# Shaping a two-helix minibinder against an ArsR family regulator

How does a small protein take hold of a surface that is part oil and part charge? Our target, an ArsR family transcriptional regulator from an Anaerolineae bacterium, poses that problem. The site is built from helices and adjoining loops, where leucines and phenylalanines lie beside arginines and acidic side chains. Covering the first kind releases water, while covering the second carries a cost unless a polar partner is supplied.

Here is the target: MAVQCVRSKVEAPSLTSDLSRLAEWLRVLGEPSRLQIFQLLMQGTYCNCELGKVLSMAPNLISHHLRVLREAGLITAERDPRDARWVYYSINRQALEALHHACGELFDPRRLGERRPACGPRNGDQNG

And here is our starting binder, 64 residues in two helices: SPSLQELWDALVNLMDRIFDYLEAIERARDAGDDDEADDLIEGLEEAVRTFRATHEEAWEKLTS

Here is the predicted structure of the unmutated complex.
């Protein structure tokens, strides 16, 4: 639970737990190579060697960053069903949505009355 | 205008500041210093507003 009403007592363990996960994701993506990898994957799926070539990274270095991203849950890896030497990487859509919502919604100030933020993603809404 | 990397570095720094505020508020409340806790809460609110604005800008660069 975010700091939604800072004029009341802060509920430290639950709030810091949620913020710790967000902070981990921000820090993982703060390393320049990993941020570049994440930006490329916003375009779609890449194999590990394509990422290395596009970013001019040694194979061991690109593999290390991909492992960090995958272990943080920010990307997914899928082995080719016909040839397991090929590994394909994609954005974890649920993590991307959670990261975006945490940054935008978790910190939304509590509003008294009926007002709600008018902007933001509208999954599945007809007007969205 | 700032680059995506600069915005992301700012988000990391702001998150660290938010953690620092939360810890300081807890210490002030444990010490019974309600005036200090209120001042710290105002600082936390400003850091959160800045974080949200920085995030929106970073998100646009990440998704465009």
């Amino acid at each position: 639970m975010a700091v939604q009403c800072v004029r009341s007592k802060v509920e430290a363990p639950s709030l810091t737990s949620d913020l710790s996960r967000l902070a981990e994701w921000l820090r993982v993506l703060g390393e320049p190579s990993r941020l570049q990898i994440f930006q490329l994957l916003m375009q779609g799926t890449y194999c590990n060697c394509e990422l290395g070539k596009v970013l001019s990274m040694a194979p061991n270095l690109i593999s290390h960053h991909l492992r960090v991203l995958r272990e943080a849950g920010l990307i997914t890896a899928e082995r080719d069903p016909r040839d397991a030497r090929w590994v394909y990487y994609s954005i974890n859509r649920q993590a991307l949505e959670a990261l975006h919502h945490a940054c935008g919604e978790l910190f939304d100030p509590r509003r008294l009355g009926e007002r709600r933020p008018a902007c933001g993603p509208r999954n599945g809404d007809q007007n969205g | 205008s700032p680059s995506l990397q600069e915005l992301w570095d700012a988000l990391v720094n702001l998150m660290d500041r938010i953690f620092d505020y939360l810890e300081a508020i807890e210490r002030a409340r444990d010490a019974g210093d309600d005036d200090e806790a209120d001042d710290l809460i105002e600082g936390l609110e400003e850091a959160v507003r800045t974080f949200r604005a920085t995030h929106e800008e970073a998100w646009e660069k990440l998704t465009s």

Every structure and effect you will see comes from computer prediction, with no binding measured. In each round, a script mutates the best design so far, and we compare the variant with that design.

## Round 1: L4P

For binding to the target, L4P is predicted to be very harmful. The binder's Leu4, early in the first helix, rests against the target's Leu35 and Gln39. With proline there, the binder has no reliable placement on the target. Proline has a shorter reach and lacks the amide hydrogen that helices use for bonding, so it may disturb both contact and helix. We keep leucine.

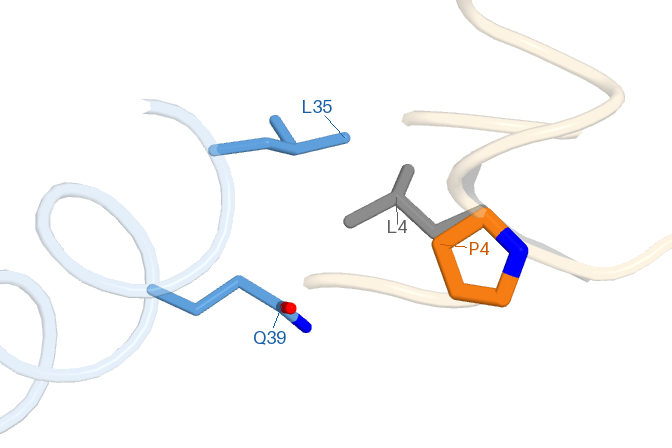
L4P overlaid on the earlier design's pose beside the target's Leu35 and Gln39, with the old side chain in gray, the new one in orange and target residues in blue. Only one of the repeated predictions is pictured each time, with dashes for its possible hydrogen bonds; the text follows the consensus of the predictions, so the two can differ.

## Round 2: E46A

The predicted effect of E46A on binding is essentially null. The binder's Glu46, in the second helix, makes no lasting contact with the target, and neither does alanine. Alanine suits a helix, and this charge is apparently dispensable. With nothing gained, glutamate stays.

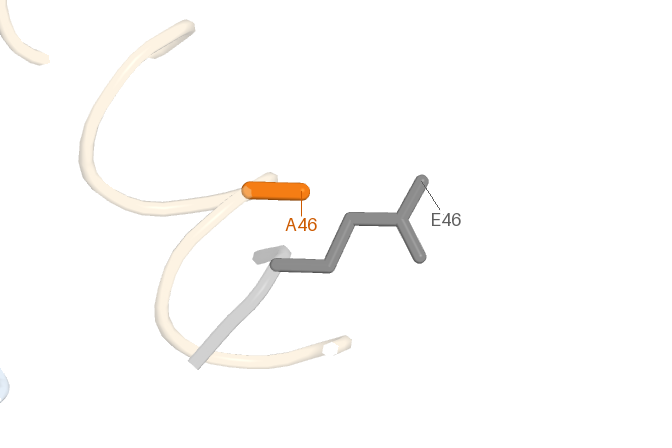
E46A, with no target residue near enough to be drawn.

## Round 3: L22A

In the L22A variant, the modelled interaction with the target is greatly weakened. The binder's Leu22, in the first helix, only grazes the target's Leu19, and alanine grazes the target's Leu15 instead. Elsewhere, the binder's Arg52 gains a hydrogen bond to the backbone of the target's Phe107, while its His55 slips off the target's His100.

These shifts hardly explain so large a loss. Perhaps the leucine supports the packing between the binder's helices. We retain it.

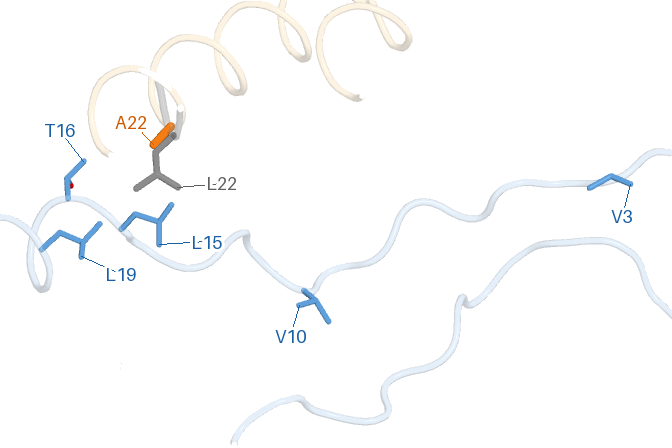
L22A with nearby target residues, including Leu15, Thr16 and Leu19.

## Round 4: I41V

For the I41V variant, predicted affinity stays about level with the best design so far. Neither isoleucine nor valine at this second-helix position holds a contact with the target. Both are branched and nonpolar, and losing one carbon seems tolerable. Isoleucine remains.

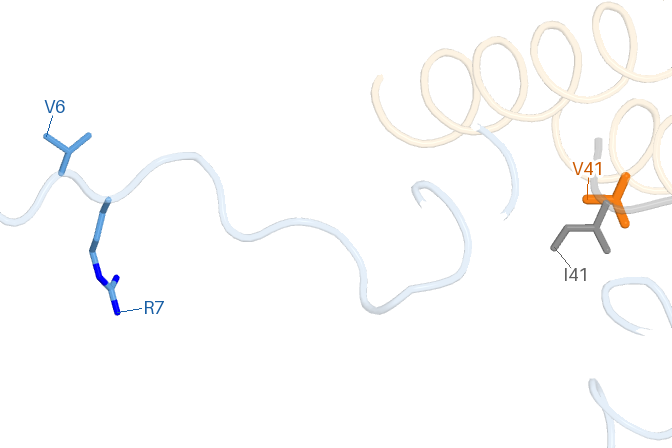
I41V near the target's Val6 and Arg7.

## Round 5: W59Y

W59Y is computed to be harmful for binding. The binder's Trp59, late in the second helix, lies across the target's Leu96 and His100. Tyrosine reaches only His100, and the binder's Ile18 also loses touch with the target's Phe107. The likely lesson is that tryptophan's double ring spans a patch too wide for a single ring. Tryptophan stays.

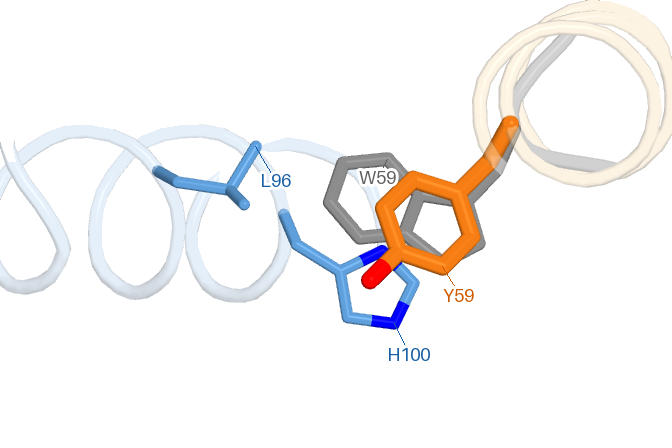
W59Y beside the target's Leu96 and His100.

## Round 6: R29H

The prediction for R29H puts its effect on binding as favorable. Yet at this position, late in the binder's first helix, neither arginine nor histidine makes a persistent target contact. The mutation replaces a long, positive side chain with a compact, mostly neutral one, but the contacts do not explain the gain. We carry His29 forward.

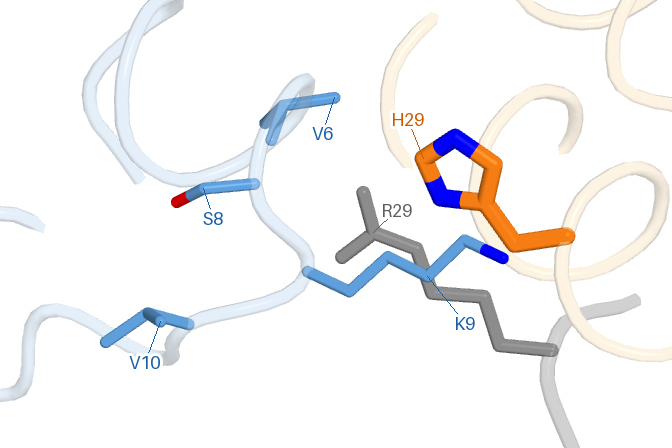
R29H near the target's Val6, Ser8, Lys9 and Val10.

## Round 7: L4F, F19L, H29W and F51N

With L4F, F19L, H29W and F51N together, the predicted interaction is severely weakened. Beforehand, the binder's Leu4 meets the target's Leu35 and Gln39, its Phe19 meets the target's Leu19, and its His29 has no regular partner. Its Phe51, in the second helix, nestles among the target's Leu22, Leu26 and Cys103.

Afterward, no dependable binding geometry emerges. Putting polar asparagine into that oily patch is a plausible cause, but we cannot separate the four mutations, and we keep none.

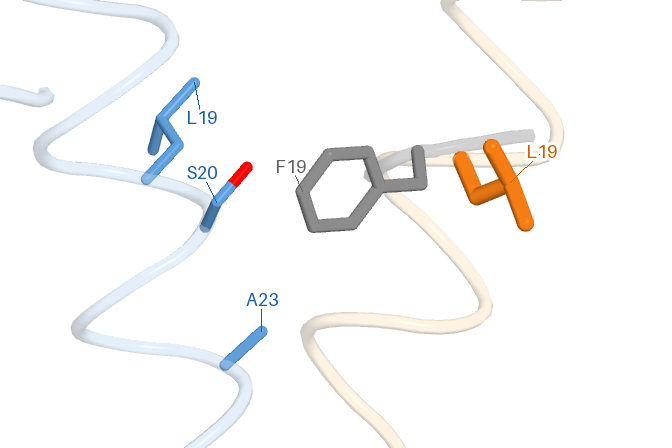
F19L superimposed on the earlier design's pose, with the target's Leu19, Ser20 and Ala23.

## Round 8: H55Y

For the H55Y variant, expected affinity rises above that of the best design so far. The binder's His55, in the second helix, at this stage touches only the target's Cys103. Tyrosine keeps that contact and both leans on and hydrogen-bonds to the target's His100, recovering interactions seen in the starting design. The binder's Arg52 also settles against the target's Phe107, although its Trp8 loses the target's Leu99.

A longer aromatic side chain with a polar tip seems well matched to this partly polar spot. Tyr55 joins the design.

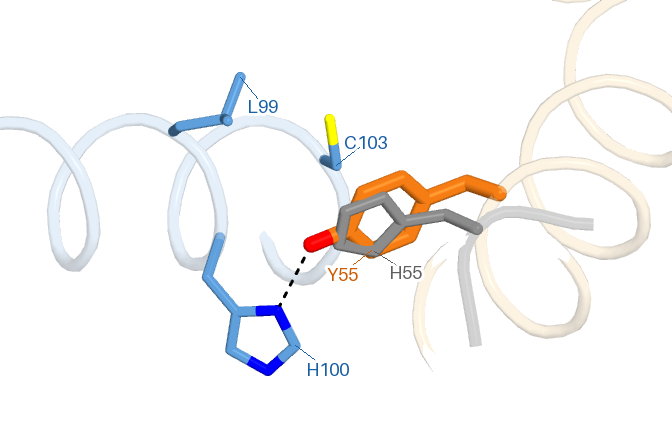
H55Y with the target's Leu99, His100 and Cys103.

## Round 9: D9E, F19L, V48I and R49E

The combination of D9E, F19L, V48I and R49E is predicted to be inconsequential for binding. In the binder's first helix, Asp9 brushes the target's Gly30 while glutamate does not, and leucine takes over phenylalanine's contact with the target's Leu19. In the second helix, isoleucine at 48 meets the target's Phe107 just as valine does. Glu49 skims that same ring, where Arg49 has no stable contact.

The nonpolar contacts survive, which may explain the tie, though opposing effects could cancel. We adopt none of these.

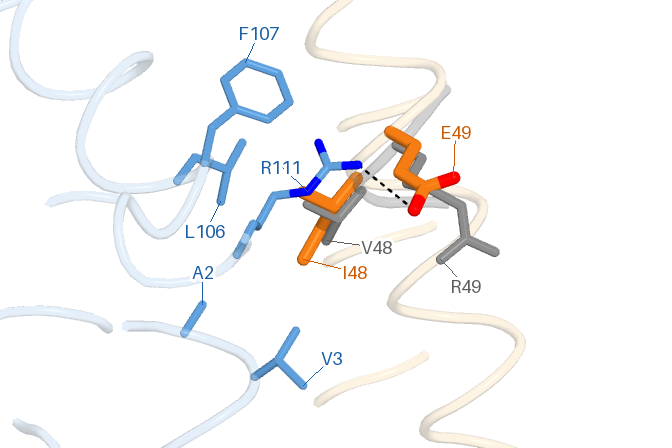
V48I and R49E near target residues including Leu106, Phe107 and Arg111.

## Round 10: Q5Y

The computed effect of Q5Y on binding is unfavorable. The binder's Gln5, early in the first helix, sits against the target's Pro32 and hydrogen-bonds to the backbone of the target's Gly30. Tyrosine keeps the proline contact but loses the bond. Glutamine's flexible amide can probably reach that backbone in a way a rigid ring cannot, so we keep it.

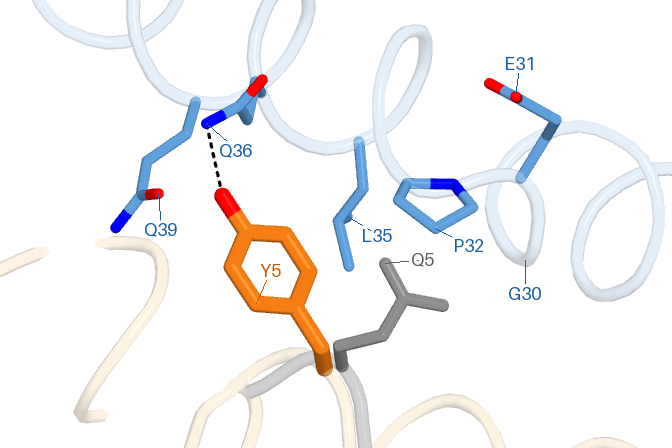
Q5Y with surrounding target residues, including Gly30, Glu31, Pro32 and Leu35.

## Round 11: T63Y

In the T63Y variant, the interaction with the target is predicted to weaken. The binder's Thr63, at the end of the second helix, makes only glancing contact with the target's Met42, whereas tyrosine presses against it. Aromatic rings often pair well with methionine, so the contacts leave this loss unexplained. Notice that more contact need not mean a better design. Threonine stays.

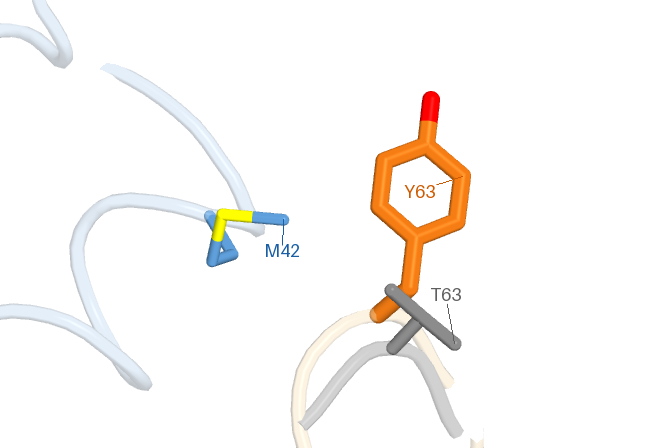
T63Y beside the target's Met42.

## Round 12: L4P, M15A, F19L and H29G

For the variant with L4P, M15A, F19L and H29G, predicted affinity falls sharply. All four positions are in the binder's first helix. Beforehand, Met15 lies among the target's Leu19, Leu22, Ala23, Leu26 and Phe107. The binder's Leu4 and Phe19 have their usual partners, and its His29 now touches the target's Lys9.

The variant cannot be placed on the target with confidence. L4P did that alone in round 1, so it may suffice here. Alanine removes nonpolar bulk and glycine tends to loosen helices, but their share is unknown. We discard the set.

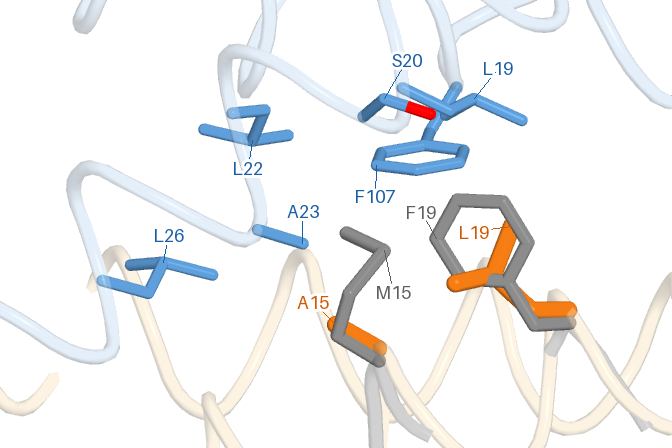
M15A and F19L overlaid on the earlier design's pose, with target residues including Leu19, Leu22, Ala23, Leu26 and Phe107.

## Round 13: L62K

For binding, L62K is expected to be highly damaging. The binder's Leu62, near the end of the second helix, fits against the target's Phe38, Gln39 and Met42. With lysine, no convincing arrangement of the complex is found. Presumably this largely nonpolar patch cannot compensate for stripping water from a charged amine. Leucine stays.

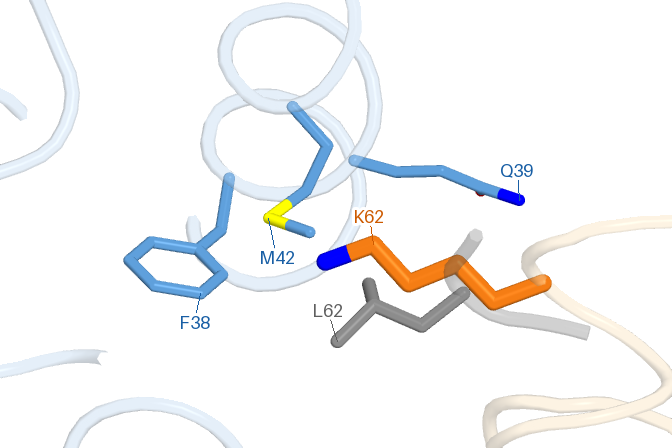
L62K superimposed on the earlier design's pose, with the target's Phe38, Gln39 and Met42.

## Round 14: M15Q, F19Y, H29Y and V48A

The modelled effect of M15Q, F19Y, H29Y and V48A on binding is unfavorable. Unlike methionine, the binder's Gln15 hydrogen-bonds to the backbone of the target's Leu19. It still touches the target's Leu22, Ala23 and Leu26, but no longer packs against Leu19 or Phe107. The binder's Tyr19 keeps its contact with the target's Leu19 and adds a bond to the backbone of the target's Ser20. Tyrosine at 29 loses the target's Lys9, while alanine at 48 still meets the target's Phe107.

The new hydrogen bonds may not repay the lost nonpolar packing, though no single mutation can be blamed. None is kept.

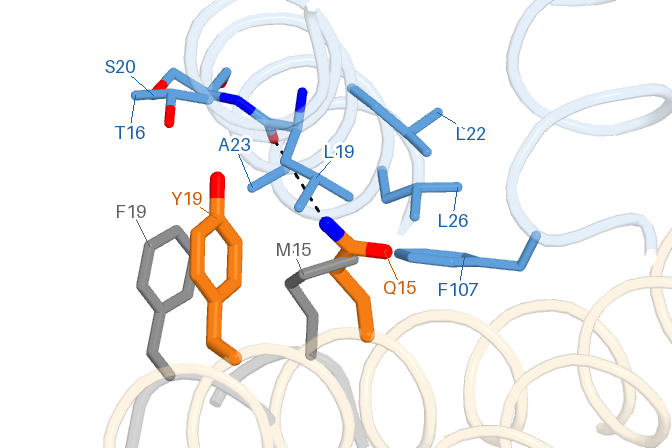
M15Q and F19Y with target residues including Leu19, Ser20, Leu22, Ala23, Leu26 and Phe107.

## Round 15: S3T, F19L, I25W and R52K

In the variant with S3T, F19L, I25W and R52K, the predicted interaction is strengthened. Position 3, in the binder's opening loop, stays clear of the target, and leucine at 19 preserves the contact with the target's Leu19. At 25, in the first helix, isoleucine touches the target's Val6, whereas tryptophan lies on the target's Leu112 and Gly113.

The binder's Arg52 contacts the target's Phe107 and Asp108 and bonds to the Phe107 backbone, but sits near the target's positive Arg110. Lysine instead rests on the target's Glu105 and bonds to its backbone. Meanwhile the binder's Leu22 gains the target's Leu15, Phe107 and Leu112, and the binder's Leu11 leaves the target's Leu26.

Broader nonpolar coverage and less charge repulsion could both contribute, but the credit belongs to the set. All four go forward.

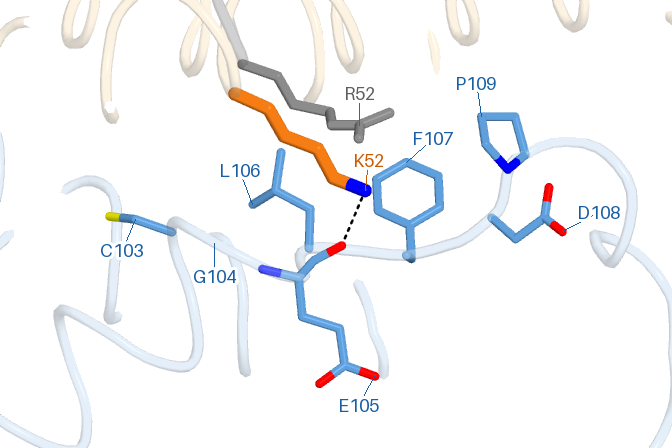
R52K beside the target's stretch from Cys103 to Pro109, including Glu105, Phe107 and Asp108.

## Round 16: L40D

For the L40D variant, computed affinity drops far below that of the best design so far. The binder's Leu40, in the second helix, has no sustained target contact, yet with aspartate the complex takes no reliable shape. Lost contacts cannot explain this. Aspartate is charged and a poor helix former, so it may unsettle the binder's own fold. We keep leucine.

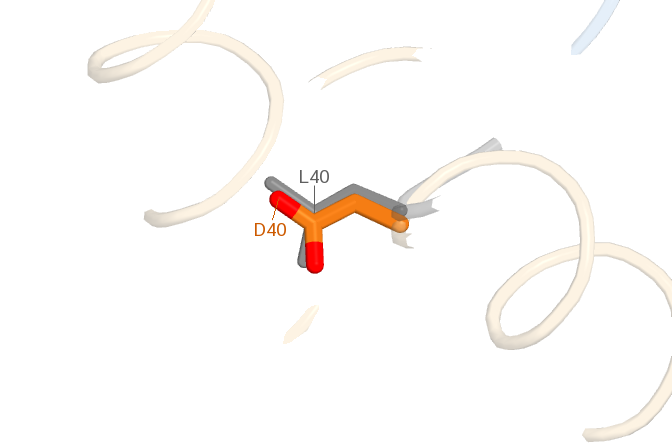
L40D overlaid on the earlier design's pose, with no target residue close enough to show.

## Round 17: E45F

E45F is predicted to be harmful for binding. The binder's Glu45, in the second helix, lies against the target's Pro109 and Arg110 and forms a salt bridge with that arginine, despite the target's negative Asp108 nearby. Phenylalanine gives this up for contact with the target's Leu112. The binder's Leu11 regains the target's Leu26, but its Ile18 loses the target's Phe107, and its Leu22 loses the target's Leu15 and Leu112.

The ring probably both forfeits a useful charge pair and disturbs neighboring packing. Glutamate stays.

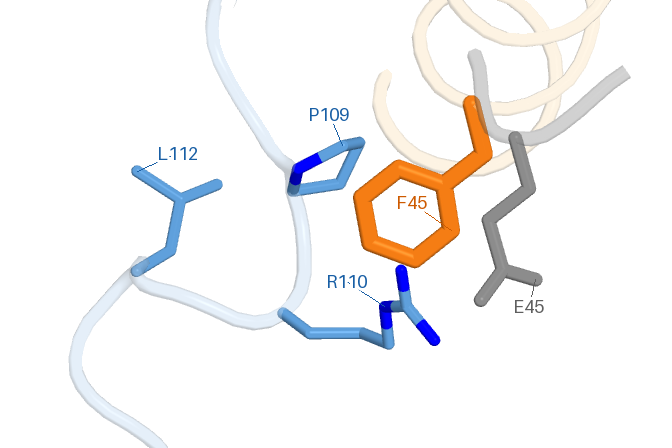
E45F with the target's Pro109, Arg110 and Leu112.

## What this target wants from a binder

Our best design is the one from round 15, carrying S3T, F19L, I25W, R29H, R52K and H55Y. Its interface is modelled with confidence, and it is predicted to bind far better than the starting design.

Here is its sequence: SPTLQELWDALVNLMDRILDYLEAWERAHDAGDDDEADDLIEGLEEAVRTFKATYEEAWEKLTS

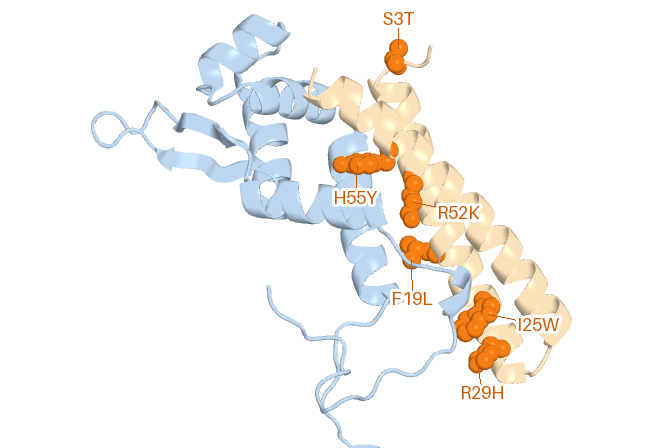
The final complex, with the target in pale blue, the binder in pale orange and side chains that differ from the start as orange spheres.

The predictions favor a long nonpolar face. The binder's Trp8, Val12, Met15 and Phe51 gather around the target's Leu26, though none is tested alone. At one end, the models prefer leucine at binder positions 4 and 62, against the target's Leu35, Phe38, Gln39 and Met42, and a broad tryptophan at 59 across the target's Leu96 and His100. At the other, the binder's Leu22 and Trp25 cover the target's Leu112, while its Ile18 and Val48 meet the target's Phe107. Binder position 19 appears to accept leucine or phenylalanine.

They also favor well-placed polar groups: the binder's Gln5 for the target's Gly30 backbone, Tyr55 for the target's His100, and Glu45 for the target's Arg110. The binder's Lys52 reaches the target's Glu105 backbone, though its own contribution is untested, and histidine is preferred to arginine at 29 for reasons that remain unclear.

The predictions argue against proline at binder position 4, lysine at 62, and aromatic replacements at 5, 45 or 63. They also warn against shrinking the binder's Leu22 or putting aspartate at 40: a side chain with little or no target contact may still be holding the binder in shape.